# Designing a minibinder against a cupin domain

The site on this cupin domain-containing protein from Actinomycetota posed a problem of mixed chemistry. A glutamate and a lysine lay close together among histidine, tyrosine and nonpolar side chains, while a nearby glycine-rich loop offered mostly backbone. A binder had to cover that surface while giving its polar groups partners in place of water.

Target sequence: MAEYTVVKISEVADQAANLGHDPEQFEIRFLRNDLGCEHCGVSLARYSPGFAADGHSHNQQEEIYLLVSGRAQALVGENEVVELEPWTAIRVPPETPRALRGVGEEDAIFVKIGAPNTGPGDGRGVPEGFGWQD

Starting minibinder, 64 residues: NEEANRVMDKAPDDLEGMEKLVKEFLAEGYTKEEVRKIFQLAWSLQDVGPPDLHEKSEEALAKQ

Modelled complex:
């Protein structure tokens, strides 16, 4: 019969509060389980202007962040700042530390993609010295 | 980050594993609220992961 899954993102719960964030400042919706993905994961994230989430890296998972609206910056590697405008994607290798923040006056909306699907222990906090320098 | 990395190294994925790790942090002198924040940080390091880990870690904290 059907060999596909359709998910309306508006019906997937925002997990920001469960992760200790203010839902007015940050939104994140994880689609992997609702879609039944075997190999990758996808999430929607909203960063209000000026909001910065904690940075991280991975052992195995590469990630792509696609900015679809608003303005944002990525902090990568040894604190290199990359400016992002709508319809721009950045791919980050697993071990490279990275963090995102919204800039400008509008919410920054990202689609985040990662592969392979890993167990719960793939993420890592960033090394000392990694951080926004302003 | 060291405490969140420790959660990631243990990679607990069920209630029993969560409870064991909660007890370890409490024995080291962390408060329950501090342990909650450690788990929240650890789970926030997943950009595309599933959300059910939060529910399990909250259940483990409630048992202590």
């Amino acid at each position: 019969m059907a060999e596909y899954t359709v998910v309306k993102i508006s019906e997937v719960a925002d997990q920001a509060a469960n992760l200790g964030h203010d839902p007015e400042q940050f939104e994140i919706r994880f689609l992997r389980n609702d879609l039944g993905c075997e190999h990758c994961g996808v999430s929607l994230a909203r960063y209000s202007p000026g909001f910065a989430a904690d940075g991280h890296s991975h052992n195995q998972q590469e990630e792509i962040y696609l900015l679809v609206s608003g303005r944002a910056q990525a902090l990568v590697g040894e604190n290199e700042v990359v400016e992002l405008e709508p319809w721009t994607a950045i791919r980050v290798p697993p071990e490279t530390p990275r963090a995102l923040r919204g800039v400008g006056e509008e919410d920054a909306i990202f689609v985040k993609i990662g592969a392979p699907n890993t167990g719960p222990g793939d993420g890592r906090g960033v090394p000392e010295g990694f951080g926004w320098q302003d | 980050n060291e405490e969140a990395n420790r959660v990631m190294d243990k990679a607990p994925d069920d209630l029993e594993g969560m409870e064991k790790l909660v007890k370890e942090f409490l024995a080291e002198g962390y408060t329950k609220e501090e342990v909650r924040k450690i788990f929240q940080l650890a789970w926030s390091l997943q950009d595309v992961g599933p959300p059910d880990l939060h529910e399990k870690s909250e259940e483990a904290l409630a048992k202590q």

All structures and outcomes here came from computation, and none from an assay.

In the starting model, binder Asp47 formed a salt bridge with target Lys112 and hydrogen bonds with target His56 and Tyr65, but sat close to the like charge of target Glu63. Binder Leu45 and Val48 packed against the site on either side, and the binder's first helix met the glycine-rich loop. Each step mutated the best binder so far, called the working design.

1. When Ala11→His + Trp43→Tyr was introduced, the predicted verdict for binding was impairment. Binder Ala11, in a loop, had grazed target Pro120 and Gly121, and binder Trp43, in helix 3, had only brushed target Leu19. The variant could not be placed reliably on the target. Such faint contacts did not explain the loss, and the starting design stayed.

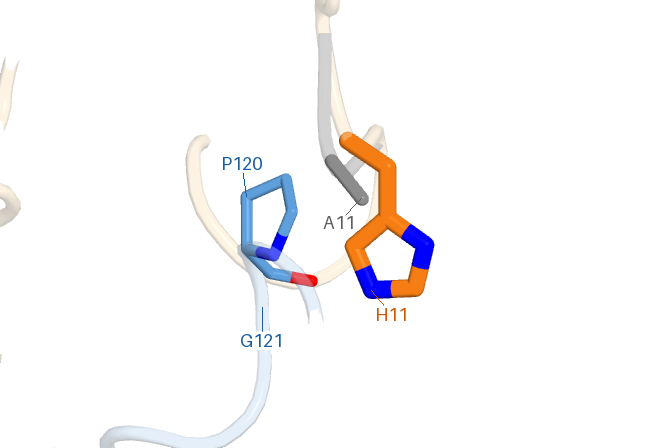
Ala11→His is shown near target Pro120 and Gly121, with the old side chain gray, the new one orange and target residues blue. The close-ups each come from a single predicted structure, whose polar contacts are dashed; some don't hold up in repeat predictions, and the text doesn't count them.

2. The Asn5→Leu + Asp13→Arg variant showed greatly reduced predicted binding. Binder Asn5, in helix 1, had hydrogen-bonded to the backbone of target Gly125, which a leucine side chain cannot do. Binder Asp13, in a loop, had hardly reached target Pro120. No dependable complex emerged, so either the missing amide or the charge reversal could have been responsible. Both mutations were discarded.

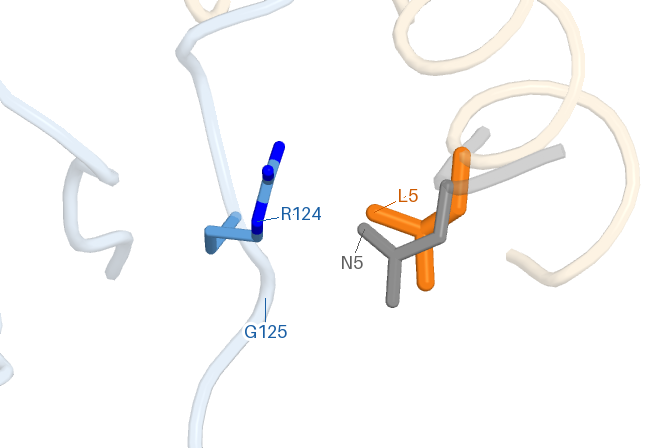
Asn5→Leu is shown beside target Arg124 and Gly125.

3. Asn5→Asp + Asp47→Leu was predicted to make the binder bind far worse, and was dropped. The variant's placement was uncertain, but leucine at loop position 47 could not have kept the polar bonds to target His56, Tyr65 and Lys112. Covering those groups with hydrocarbon was a plausible cost, although the new charge at binder position 5 may also have contributed.

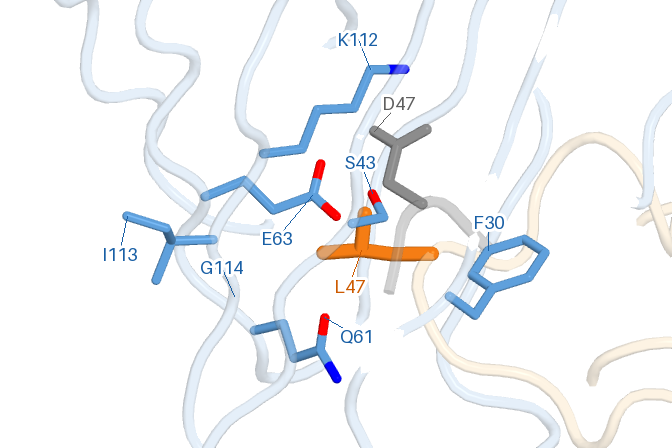
Asp47→Leu is shown among target residues including Ser43, Glu63 and Lys112.

4. The change was Asn5→Trp + Leu53→Arg, and the binder's modelled hold became much looser. Tryptophan put a bulky ring where a small amide had bonded to target Gly125. Arginine added charge in helix 4, where binder Leu53 had skimmed target Pro120. Without a trustworthy structure or single mutations, the two effects could not be separated, and neither mutation was kept.

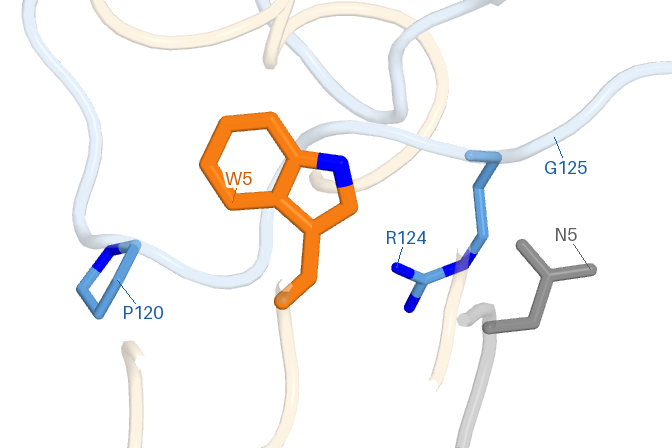
Asn5→Trp is shown near target Pro120, Arg124 and Gly125, with the variant laid onto the earlier design's pose.

5. With Pro12→Gly, the computed verdict was essentially no change. Both residues made only glancing contact with target Pro120 from this binder loop. Other contacts shifted: binder Met8 traded packing on target Gly121 for a backbone hydrogen bond and reached target Arg124, while binder Leu45 left Arg124 and met target Asp54. Proline's rigidity seemed dispensable, but with no gain the working design stayed as it was.

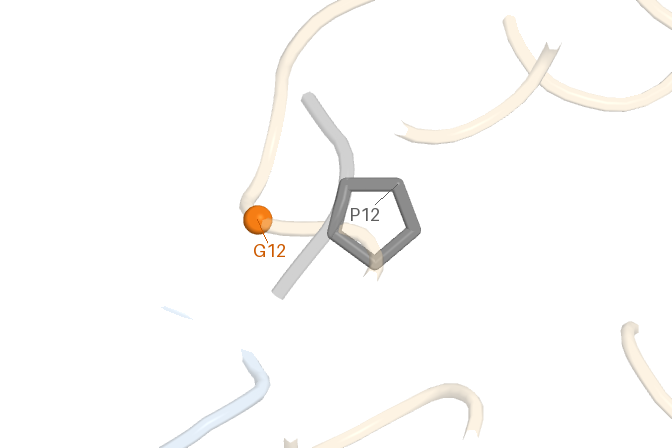
Pro12→Gly is shown with no target residue close enough to be drawn.

6. The Met8→Leu + Val48→Asp variant showed roughly unchanged predicted binding. In helix 1, binder Leu8 kept methionine's contacts with target Gly121 and Gly123 and added Arg124. Binder Val48, in a loop, had rested against target strand residues Gly41, Val42, Lys112, Ile113 and Gly114, whereas aspartate formed a salt bridge with target Arg32. Binder Gln46 gained a hydrogen bond to the backbone of target Gly121, but binder Asp47 lost its bonds to target Ser43 and Lys112. The gains and losses apparently balanced, and the pair was not adopted.

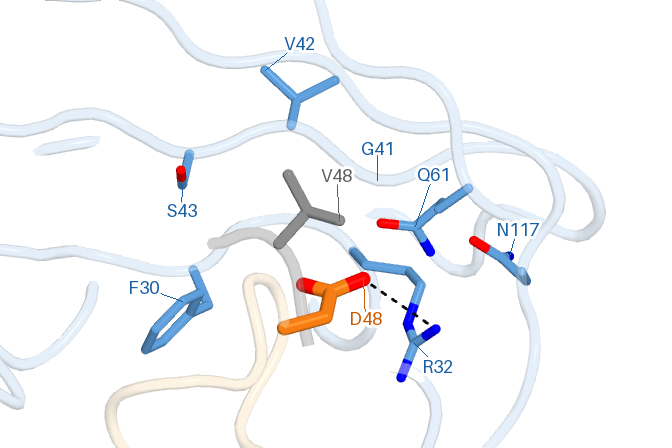
Val48→Asp is shown with target residues including Phe30, Arg32, Gly41 and Val42.

7. Met8→Leu + Asp47→Lys made the binder bind far worse in the prediction, with no reliable bound arrangement. Leu8 had been tolerated in the previous step, though with a different partner, so suspicion fell on position 47. Lysine might have paired with target Glu63, but it was longer than aspartate and would probably have repelled target Lys112. The variant was set aside.

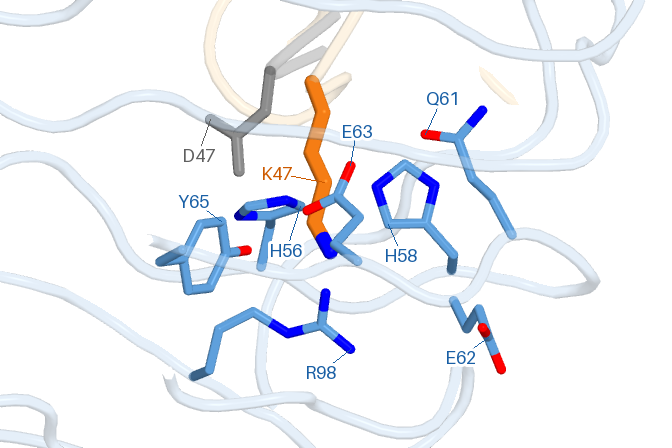
Asp47→Lys is shown near target His56, Glu63 and Tyr65, with the variant laid onto the earlier design's pose.

8. The change was Leu45→Phe + Asp47→Asn, and the predicted hold became much tighter. In helix 3, binder Phe45 kept leucine's packing against target His56, Gly123 and Arg124 and extended it to Gly125, while its backbone gained hydrogen bonds to target His56 and His58. A flat ring can lie closely against histidine and exposed glycine backbone, which may explain the fit. Binder Asn47 gave up the salt bridge but hydrogen-bonded to target Glu63, Tyr65 and Lys112, and binder Pro51 gained contact with target Phe30. This step alone could not divide the credit. The double mutant became the working design.

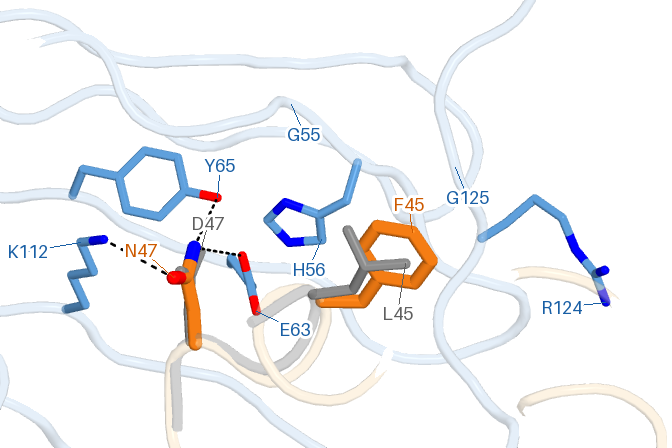
Leu45→Phe + Asp47→Asn is shown with target residues including His56, Glu63, Tyr65, Lys112 and Gly125.

9. When Ala11→Val was introduced, the predicted verdict was impairment. Valine lay against target Pro120, as alanine now did, but binder Phe45 lost its backbone hydrogen bond to target His56. Binder Pro51 also left target Gln15, although binder Pro50 reached target Phe30. The larger side chain may have nudged the whole binder out of position, so alanine was retained.

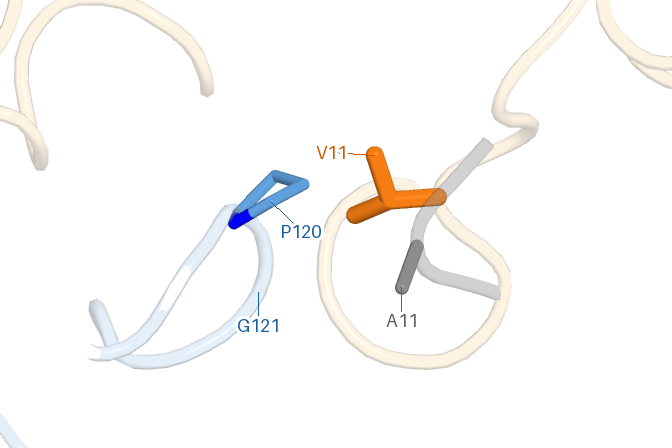
Ala11→Val is shown beside target Pro120 and Gly121.

10. The Ala11→Leu + Gln40→Ile variant showed sharply reduced computed binding and could not be positioned with confidence. Binder Gln40, in helix 3, had packed against target Leu19 and hydrogen-bonded to the backbone of target Asn18. Isoleucine could not supply that side-chain bond, and leucine again added bulk beside target Pro120. Either could have hurt, and neither was carried forward.

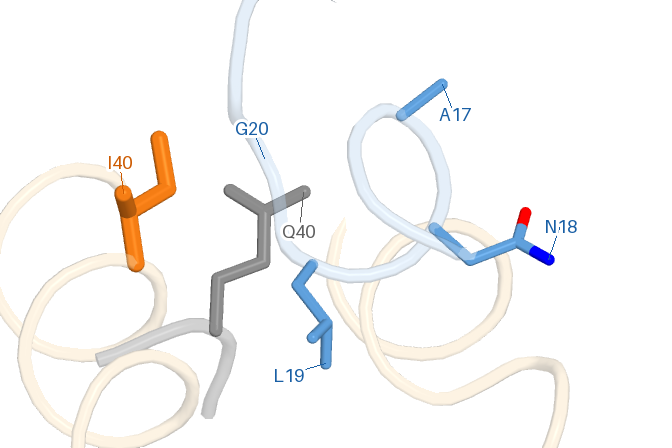
Gln40→Ile is shown beside target Ala17, Asn18, Leu19 and Gly20.

11. Met8→Tyr + Leu41→Gly was predicted to make the binder bind far worse. Binder Met8 had lain across target Gly121 and Gly123, where a rigid ring might have fitted poorly. Glycine removed the side chain that had met target Asp54 and may also have destabilized the binder's helix 3. No credible complex was available to distinguish these ideas, and the pair was rejected.

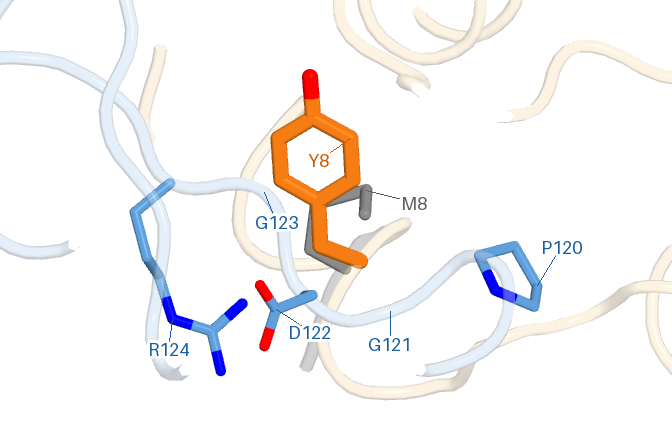
Met8→Tyr is shown along the target loop from Pro120 to Arg124.

12. The change was Phe45→Ser alone, and the modelled hold became much looser, with no clear placement on the target. Serine could in principle have made the same backbone hydrogen bonds, but it was too small to cover target His56 and Gly123 through Gly125. This suggested that side-chain packing held this part of the binder in place. Phe45 stayed.

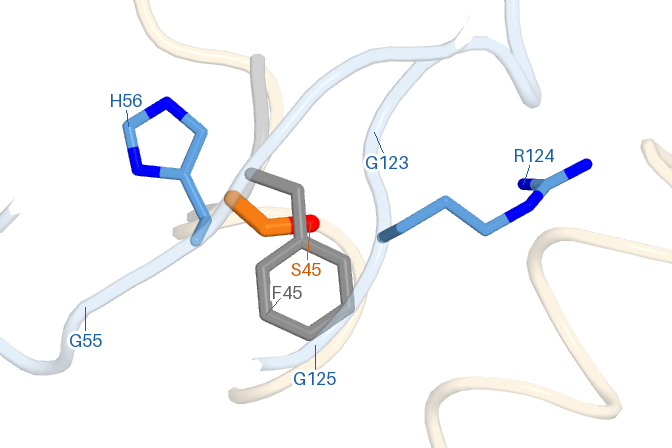
Phe45→Ser is shown with target Gly55, His56, Gly123, Arg124 and Gly125.

13. With Gln46→Leu + Leu53→Asn, the computed verdict was severe impairment. Binder loop residue Gln46 had lightly touched target Phe30, Pro120 and Gly121, whereas leucine brushed only Phe30. Binder position 53 remained at the fringe of target Pro120. Binder Asn47 gained a hydrogen bond to target His56, but binder Phe45 lost its backbone bonds to target His56 and His58. That indirect disruption was a likely cause, and the mutations were discarded.

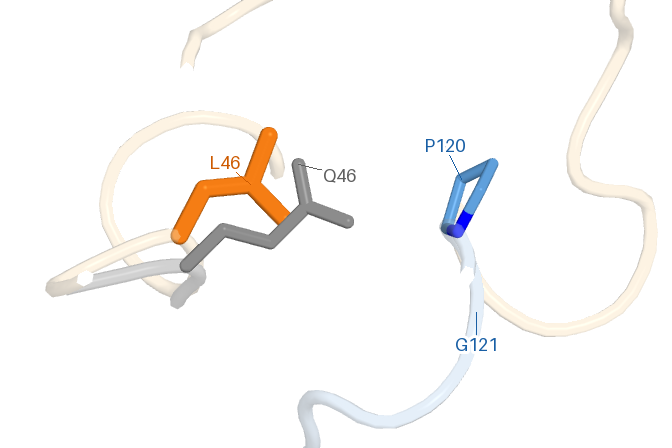
Gln46→Leu is shown near target Pro120 and Gly121.

14. The Asn47→Asp variant showed improved predicted binding and became the working design. Aspartate restored the salt bridge with target Lys112 and kept the hydrogen bonds to target Ser43 and Tyr65, which apparently outweighed its closeness to target Glu63. The binder now differed from the start only by Leu45→Phe. This isolated phenylalanine as the source of the gain in step 8, where it had masked the cost of asparagine.

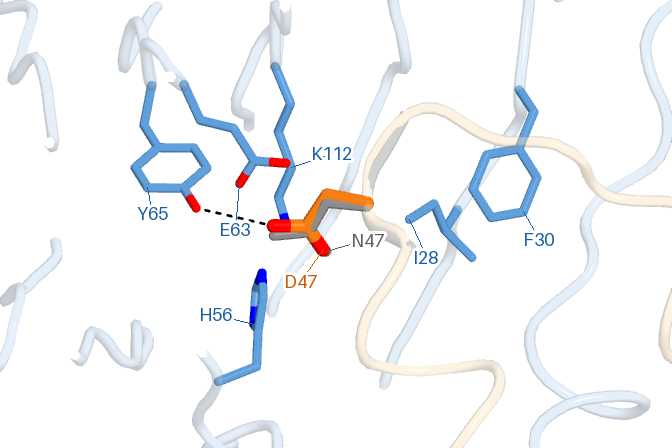
Asn47→Asp is shown among target residues including His56, Glu63, Tyr65 and Lys112.

15. Asn5→Gln + Met8→Gln left the binder's predicted binding about the same. Binder Gln5 preserved the contacts with target Arg124 and Gly125. Binder Gln8 kept methionine's packing and added hydrogen bonds to the backbone of target Gly121, Asp122 and Gly123. Binder Gln46 also bonded to that loop, but binder Asp47 lost its bond to target Tyr65. The new hydrogen bonds may have done little more than replace those to water, and the pair was not kept.

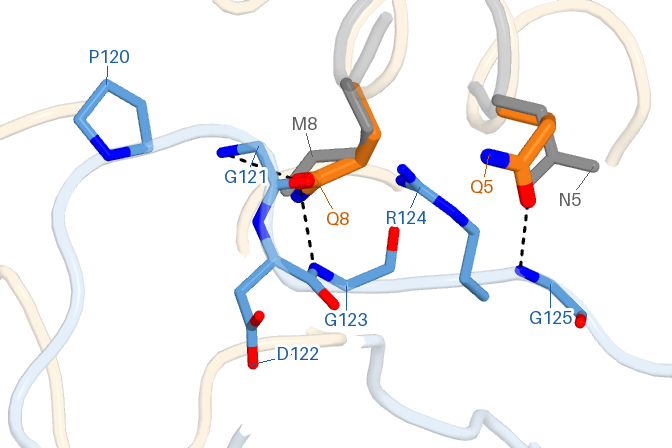
Asn5→Gln + Met8→Gln is shown along the target loop from Pro120 to Gly125.

16. The change was Pro50→Asp + Leu61→Ile, and the predicted hold became tighter. Binder Pro50, in a loop, had scarcely met target Arg32, whereas aspartate hydrogen-bonded to target Asn33. Position 61, in the binder's helix 4, had no lasting target contact before or after. Binder Pro51 and His54 gained contacts with target Gln15, and binder Gln46 bonded to the backbone of target Gly119, while binder Gln40 and His54 lost their bonds to target Asn18. Asp50 offered the more direct explanation, but an effect of Ile61 through the fold could not be excluded. Both were kept.

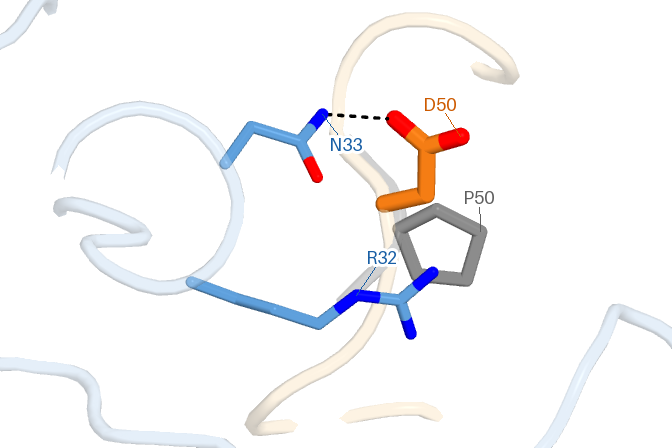
Pro50→Asp is shown beside target Arg32 and Asn33.

The best design overall carried Leu45→Phe + Pro50→Asp + Leu61→Ile. Its interface was modelled with confidence, and it was predicted to bind far better than the start.

Final sequence: NEEANRVMDKAPDDLEGMEKLVKEFLAEGYTKEEVRKIFQLAWSFQDVGDPDLHEKSEEAIAKQ

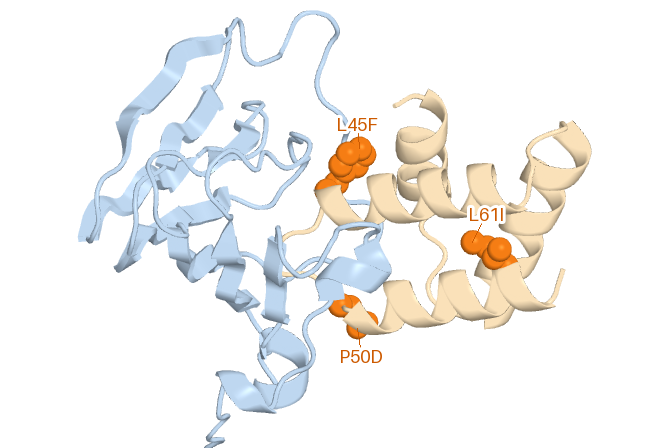
The final complex is shown with the target pale blue, the binder pale orange and the side chains that differ from the start as orange spheres.

The predictions favored an interface built around binder positions 45 and 47. At 45, an aromatic ring against target His56 and the glycine-rich loop did much better than leucine or serine. At 47, aspartate paired with target Lys112 did best, and asparagine was workable. Alanine suited binder position 11 beside target Pro120, and an aspartate at 50 reaching target Asn33 was favored in combination with Ile61.

Other binder positions allowed some choice, though they were tested only in pairs. Position 5 accepted either amide side chain facing target Gly125, and position 8 accepted methionine, leucine or glutamine. Position 48 could use valine against the target's strands or aspartate against its Arg32. The predictions argued against enlarging position 11 or shrinking position 45 to serine. Less certainly, because the mutations came together, they also disfavored leucine or lysine at 47 and hydrophobic replacements for the amides at 5, 40 and 46.